# Side-chain swaps in a nanobody directed at a helix-turn-helix protein

The site on this HTH cro/C1-type domain-containing protein from Micrococcales posed a mixed chemical problem. Its helices displayed leucine and methionine beside acidic and basic side chains, next to an N-terminal loop with exposed backbone groups. A binder had to cover nonpolar surface while accommodating the charges around it.

Target sequence: MQGTMKIPSDLGLMVMAVRKRHNLAQVELAQRLGVSQRYLSELETGRPKVLNAKLLQLLTDLGIELSFREVG

Starting nanobody (VHH) sequence: QVQLVETGGGLVQAGGSLRLSCVASGGTSNILGVGWFRQAPGKERDFVAGINWKSGTTYYQDSVKGRFTISRDNAKNTVYLQMNSLKPEDTAVYYCKADVKGEGNDDDTEDVWGRGTLVTVSS

Folding the sequences together gives this model.
Amino acid sequence: MQGTMKIPSDLGLMVMAVRKRHNLAQVELAQRLGVSQRYLSELETGRPKVLNAKLLQLLTDLGIELSFREVG
Amino acid sequence: QVQLVETGGGLVQAGGSLRLSCVASGGTSNILGVGWFRQAPGKERDFVAGINWKSGTTYYQDSVKGRFTISRDNAKNTVYLQMNSLKPEDTAVYYCKADVKGEGNDDDTEDVWGRGTLVTVSS
Repeated sequence: MQGTMKIPSDLGLMVMAVRKRHNLAQVELAQRLGVSQRYLSELETGRPKVLNAKLLQLLTDLGIELSFREVG
Repeated sequence: QVQLVETGGGLVQAGGSLRLSCVASGGTSNILGVGWFRQAPGKERDFVAGINWKSGTTYYQDSVKGRFTISRDNAKNTVYLQMNSLKPEDTAVYYCKADVKGEGNDDDTEDVWGRGTLVTVSS
């Protein structure tokens, strides 16, 4: 599964899709990832988050790879 | 409260094209994303393509990328799946799914599914 990110909710929907493919409730996944359910809910619904080591590790644990391409 | 109706399924020969539609109604402002899933006989329901309801950003399962295109018409609350270069292995019941924001800021989302539309690709 592959997509681009225009706004924060694009990443959030990818996180949600991965979670739901594994049949996990938000609370279950949040527990496995060591984050609060509130943090995960905010991420999935597109509230802006700092792109820090915590978020990058969460994405890695989910098997989500971020990449970039200069358009031009 | 959100309801989804799929249309456009049918019989098509390999190499052909088909366009599916998913019309959303009721509470559509709470939709976060819409996706297409498919289930072949004896198999689990698999993701095909998805679209962010607000941004229009799309994402695809690798097996359909380049052949299928998901799109939306905001004015009609409709999501489309254009299926080109169809193969017999694309034969399945296709379901539209909405990811709907939970009521009362309960945090978890709700899945809303359509009834499905059958696509048969003959060799």

Residues were numbered sequentially along each chain, not by an antibody scheme. All structures and binding effects were computed, and experiments would be needed to confirm them. Every swap was made in the binder, and each design was built from and compared with the best one so far, called the reference.

## 1. N52L/T57S/D107T

In the starting binder's CDR2, N52 hydrogen-bonded to target S9 and D10 and lay against L13, while T57 touched and hydrogen-bonded to target D10. In CDR3, D107 only grazed target Q26 and S41. Predicted affinity increased with the three swaps, and this design became the reference.

L52 rested against target D10, L13 and M14. S57 kept the bond to target D10 and added one to the K6 backbone, and T107 bonded through its backbone to target S41. Binder L32 and Y59 also gained contact with target L13 and A17, respectively. Leucine plausibly suited the nonpolar helix face better than asparagine, although no swap was isolated.

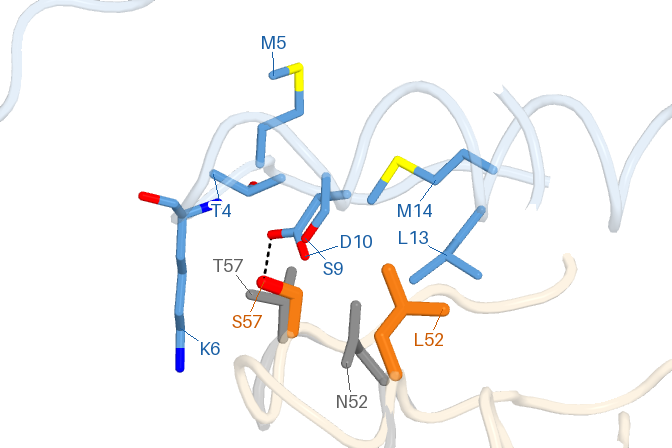
N52L and T57S near target K6, S9, D10, L13 and M14, with old side chains in gray, new ones in orange and target residues in blue. These views use one predicted model apiece and draw its polar contacts as dashes; the description keeps to bonds found in a majority of the models.

## 2. G104E/D106A

In CDR3, G104 had no lasting contact with the target, whereas D106 leaned on target R38 and bonded through its backbone to Q37. The calculation favored the pair of swaps, and both were carried forward.

Neither new residue held a steady contact. Binder T107 gained hydrogen bonds to target Q26 and Q37, while binder D108 lost its bonds to Q26. The loop may have resettled, but the contacts did not clearly explain the gain.

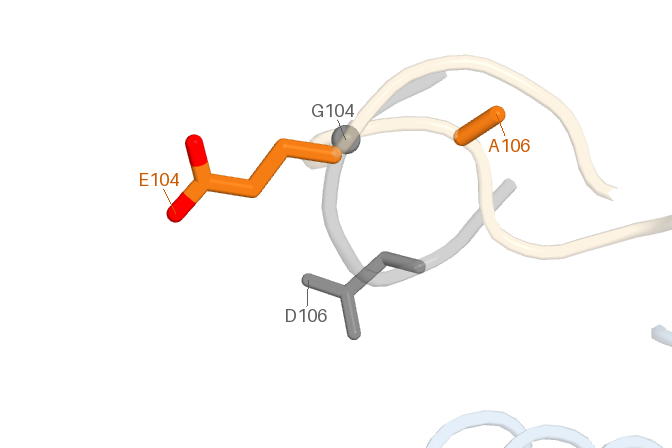
G104E and D106A, with the old binder laid onto the new pose and no target residue close enough to draw.

## 3. L52G/Y59L/D99N

L52 covered target D10, L13 and M14, and Y59, also in CDR2, met target M1 and A17. D99 in CDR3 touched target M16 and formed a salt bridge with K20. This design scored far below the reference and was dropped.

G52 scarcely reached the helix, L59 contacted target M1, Q2 and G3 but not A17, and N99 touched target L13 and M16 without the salt bridge. Lost nonpolar coverage and lost charge pairing could both have contributed.

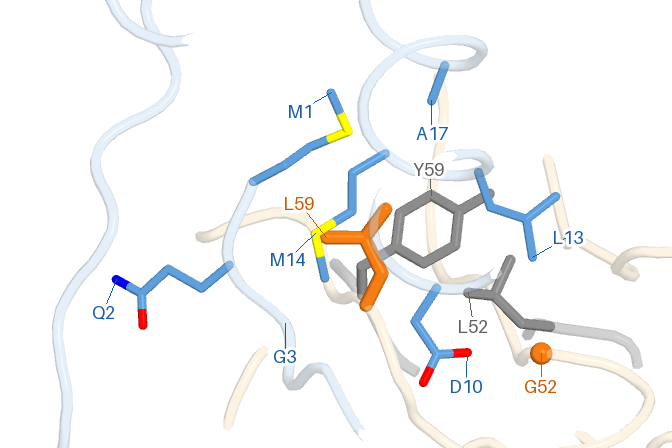
L52G and Y59L with target M1, Q2, G3, D10, L13, M14 and A17.

## 4. T107L

T107 in CDR3 hydrogen-bonded to target Q37 and, through its backbone, to Q26 and S41. With leucine there, the modelled interaction got stronger, making this the new reference.

L107 kept the backbone bonds and traded the bond to target Q37 for packing against Q37, R38 and S41. The larger side chain probably made use of the carbon-rich portions of these polar residues.

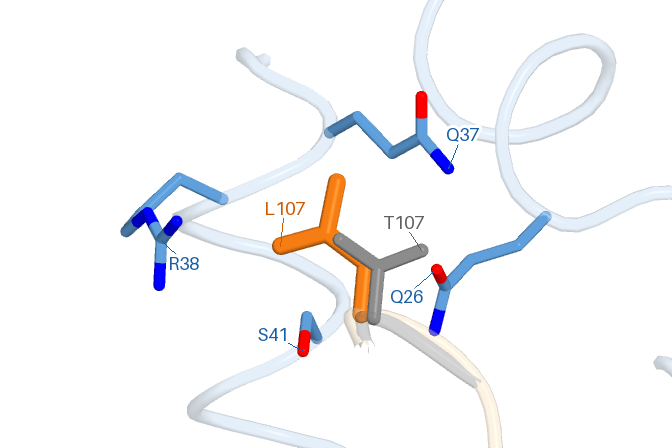
T107L among target Q26, Q37, R38 and S41.

## 5. N30R/G102R

Neither N30 in CDR1 nor G102 in CDR3 engaged the target consistently. Predicted affinity was essentially unchanged with arginine at both, and the reference was retained.

The arginines found no steady partners, which may explain the indifference. Binder L107 gained contact with target E42 but lost its Q37 contact and its backbone bonds.

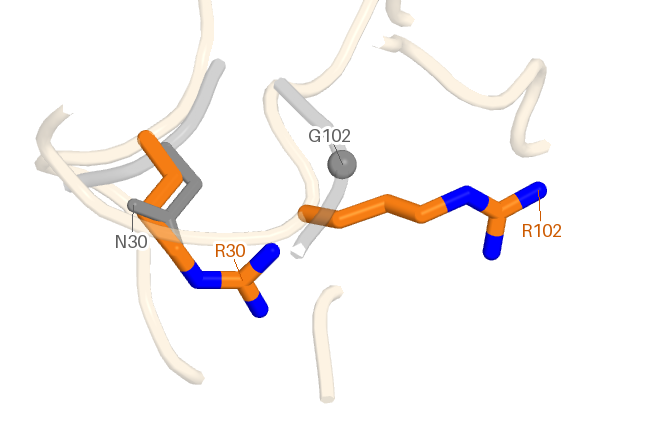
N30R and G102R, with no target residue near enough to draw.

## 6. S57Y/T58L/D108Q

S57 hydrogen-bonded to target D10 and to the backbone of T4 and K6, and its neighbor T58 brushed the target's N-terminal loop. D108 in CDR3 paired with target R19 and touched Q26. By the model, the variant was far less likely to bind, and it was discarded.

It could not be placed reliably on the target, so its contacts were unknown. Tyrosine may have been too bulky for the polar niche of S57, but the other swaps could not be excluded.

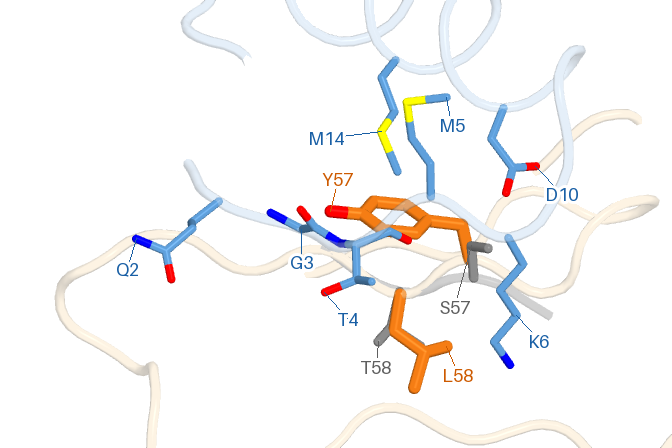
S57Y and T58L laid onto the reference pose, near target Q2, T4, K6 and D10.

## 7. S55Q/Y59L

S55 in CDR2 sat against target I7 and hydrogen-bonded to D10, while Y59 contacted target M1 and A17. The calculation strongly disfavored this combination, so the reference stood.

No dependable binding geometry emerged. Glutamine may have been too long to reproduce the serine's bond, or leucine may have covered less surface than the aromatic ring.

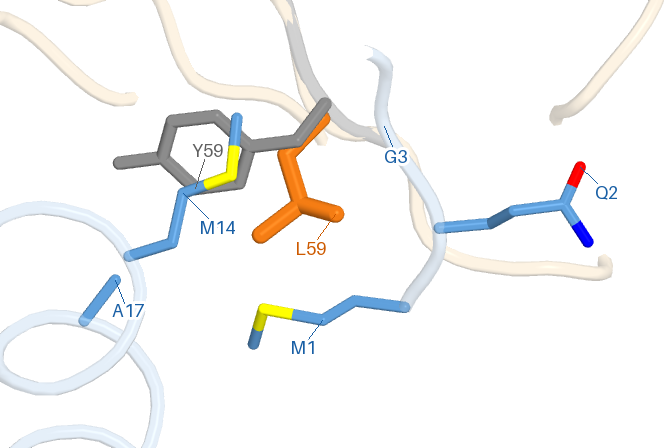
Y59L laid onto the reference pose, beside target M1, M14 and A17.

## 8. S55K

This swap changed only S55, the partner of target I7 and D10. Predicted affinity decreased sharply, and lysine was not kept.

The model found no trustworthy arrangement of the complex. Although lysine could in principle pair with target D10, the result suggested that a short hydroxyl side chain fitted here in a way that a long, oppositely charged one could not.

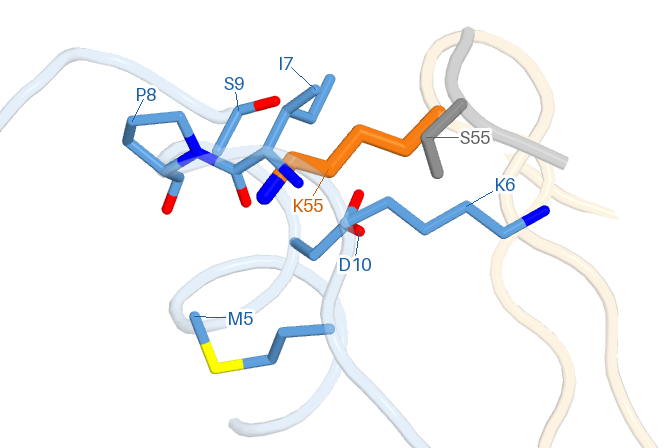
S55K laid onto the reference pose, alongside target residues M5 through D10.

## 9. L32F/S55M

L32 in CDR1 touched target L13 and T45, and S55 engaged target I7 and D10. Enlarging both gave a design that scored far below the reference and was set aside.

Its position on the target was uncertain. Methionine lacked the hydroxyl that bonded to target D10, a plausible cause, though crowding by F32 was also possible.

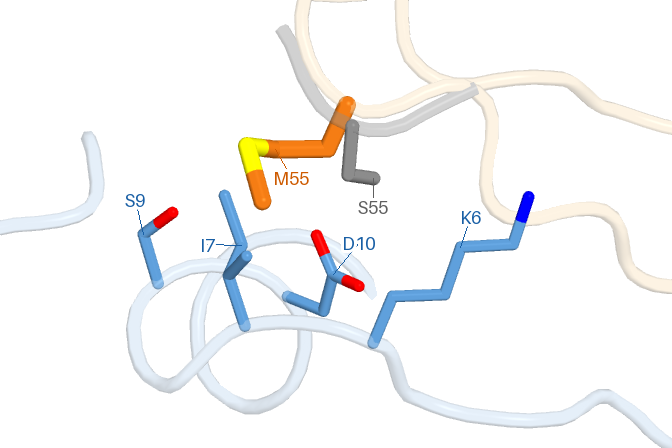
S55M laid onto the reference pose, near target K6, I7, S9 and D10.

## 10. K101Q

K101 in CDR3 had no persistent target partner. The calculation neither favored nor disfavored glutamine, and lysine stayed.

Q101 made only glancing contact with target T45, consistent with a peripheral position where charge mattered little.

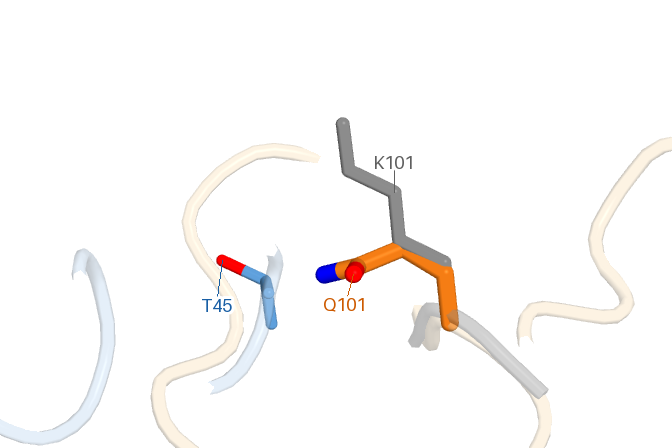
K101Q beside target T45.

## 11. S55R/D99S/T109S

S55 bonded to target D10. In CDR3, D99 and T109 both lay against target M16 and held K20, by a salt bridge and a hydrogen bond respectively. The modelled interaction became much weaker, and none of the swaps was adopted.

The complex was too uncertain to assign contacts. Replacing S55 might have sufficed, as in design 8, so the cost of the changes around target K20 could not be separated.

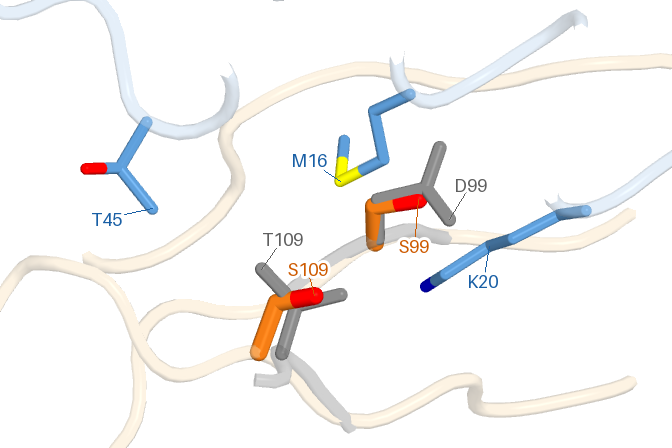
D99S and T109S laid onto the reference pose, with target M16, K20 and T45.

## 12. L52V/S55G

L52 and S55 together covered target I7, D10, L13 and M14. With smaller residues at both, predicted affinity decreased steeply, and the reference was kept.

No reliable placement was obtained. Valine would reach less far across the helix, and glycine would remove the hydroxyl and loosen the loop. Excess bulk was therefore unlikely to be the only way to upset this region.

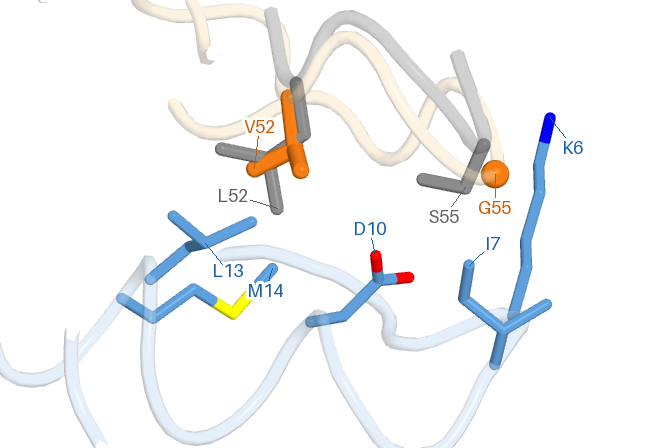
L52V and S55G laid onto the reference pose, near target I7, D10, L13 and M14.

## 13. D108K

D108 formed a salt bridge with target R19 and touched Q26, but also sat near the like-charged target E44. The charge reversal scored about level with the reference and was not carried forward.

K108 had no steady contact. Binder Q61 gained a bond to the target M1 backbone, and binder L107 picked up target E42 while losing Q26 and Q37. The salt bridge appeared dispensable, perhaps because repulsion from E44 had offset its benefit.

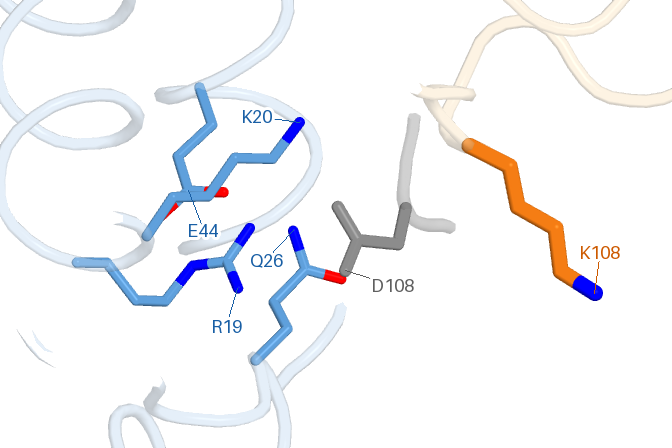
D108K with target R19, K20, Q26 and E44.

## 14. G102R

G102, which lacked a stable target contact, was now swapped alone. By the model, binding was about as likely as before, and the reference remained.

R102 also stayed unengaged, suggesting that it faced solvent. Binder K101 gained contact with target T45, and binder S57 lost its bond to the target T4 backbone.

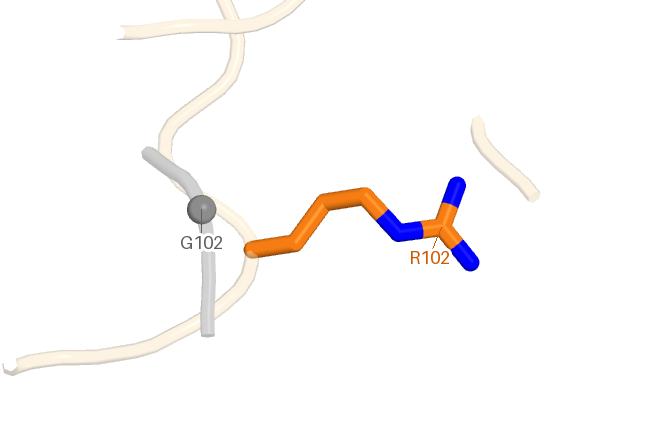
G102R, with no target residue within drawing range.

## 15. Y59I/D108S/T109S

Y59 rested on target M1 and A17, D108 paired with target R19, and T109 contacted target M16 and K20. This design was heavily disfavored by the calculation and went no further.

The model did not settle on a credible complex. Since position 108 had tolerated lysine, loss of the ring at 59 or the methyl group at 109 seemed the likelier cause, though neither was tested alone.

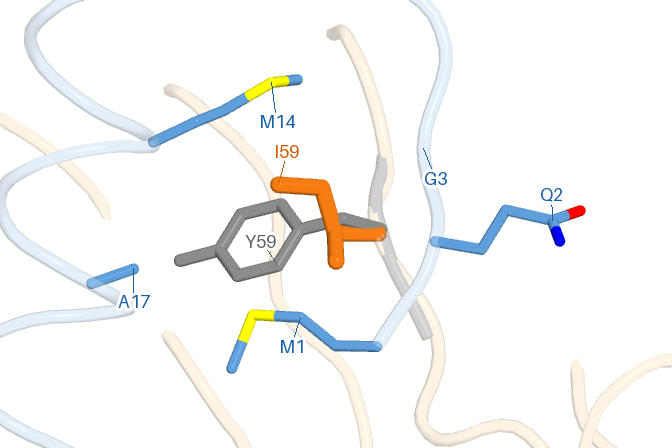
Y59I laid onto the reference pose, near target M1, M14 and A17.

## 16. L52Y/Y59F

L52 lay across target D10, L13 and M14, and Y59 met target M1 and A17. The swaps made the modelled interaction far weaker and were rejected.

Y52 kept the leucine's partners and added hydrogen bonds to the backbone of target L13 and M14. F59 retained the tyrosine's contacts, and binder S57 lost its bond to target T4. These contacts did not explain so large a decline.

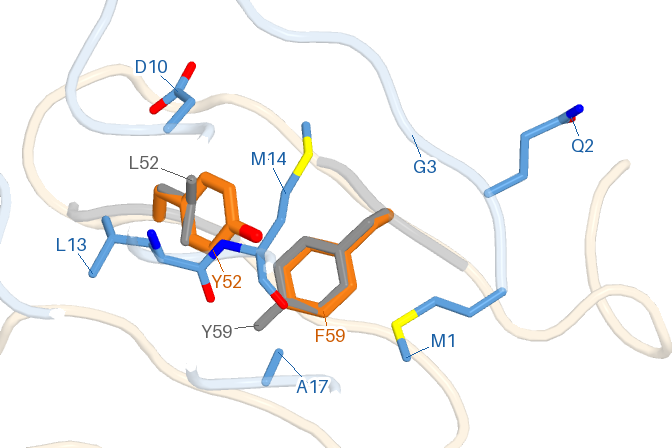
L52Y and Y59F with target M1, D10, L13, M14 and A17.

## 17. G56A/Y59F

G56 in CDR2 lightly touched target K6, and Y59 contacted target M1 and A17. Predicted affinity held roughly steady, leaving the reference in place.

A56 and F59 kept those contacts, although binder S57 again lost its bond to target T4. The tyrosine hydroxyl thus seemed unnecessary, which pointed to L52Y as the likely liability in design 16.

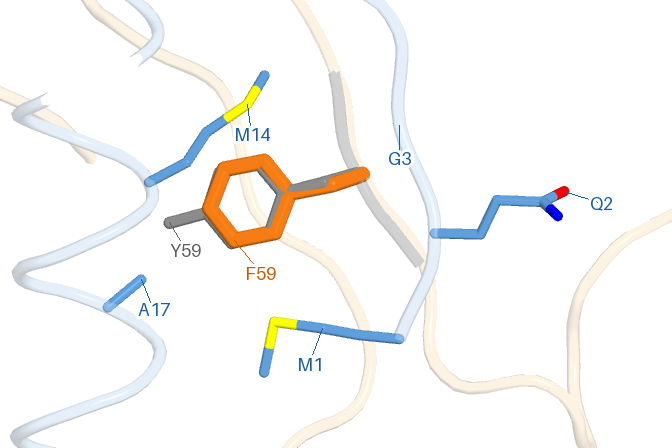
Y59F beside target M1, Q2, G3, M14 and A17.

## Final design and interface preferences

Design 4 was the best overall, carrying N52L/T57S/G104E/D106A/D107L relative to the start. It scored far above the starting nanobody, and its interface was predicted with moderate confidence.

Final sequence: QVQLVETGGGLVQAGGSLRLSCVASGGTSNILGVGWFRQAPGKERDFVAGILWKSGSTYYQDSVKGRFTISRDNAKNTVYLQMNSLKPEDTAVYYCKADVKGEENALDTEDVWGRGTLVTVSS

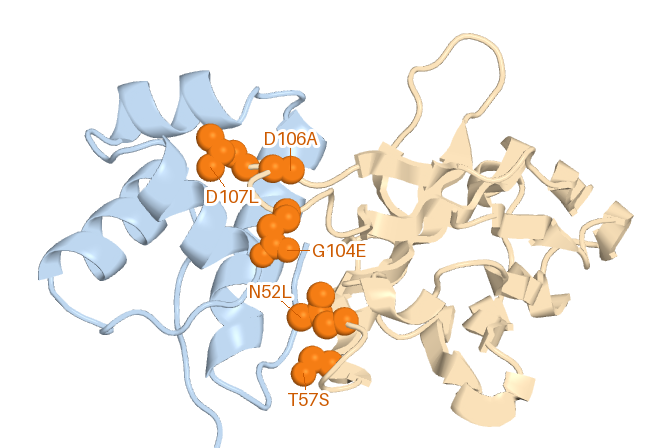
The whole final complex, with the target in pale blue, the binder in pale orange and side chains that differ from the start as orange spheres.

The predictions favored a closely fitted CDR2: leucine at 52 over target L13 and M14, serines at 55 and 57 bonding to target D10, and an aromatic ring at 59 against target M1 and A17. In CDR3, they favored leucine at 107 against target Q37, R38 and S41. Binder D99, T109 and D111 supplied acidic and hydroxyl partners for target K20, although their individual value was not established. Changes of charge at binder positions 30, 101, 102 and 108 made little difference.

The clearest thing to avoid was replacing S55, since every design lacking it fell far in predicted affinity, though only lysine was tested alone. Designs with glycine, valine or tyrosine at 52, an aliphatic residue at 59, tyrosine at 57 or no acid at 99 were also strongly disfavored, always in combination with other swaps.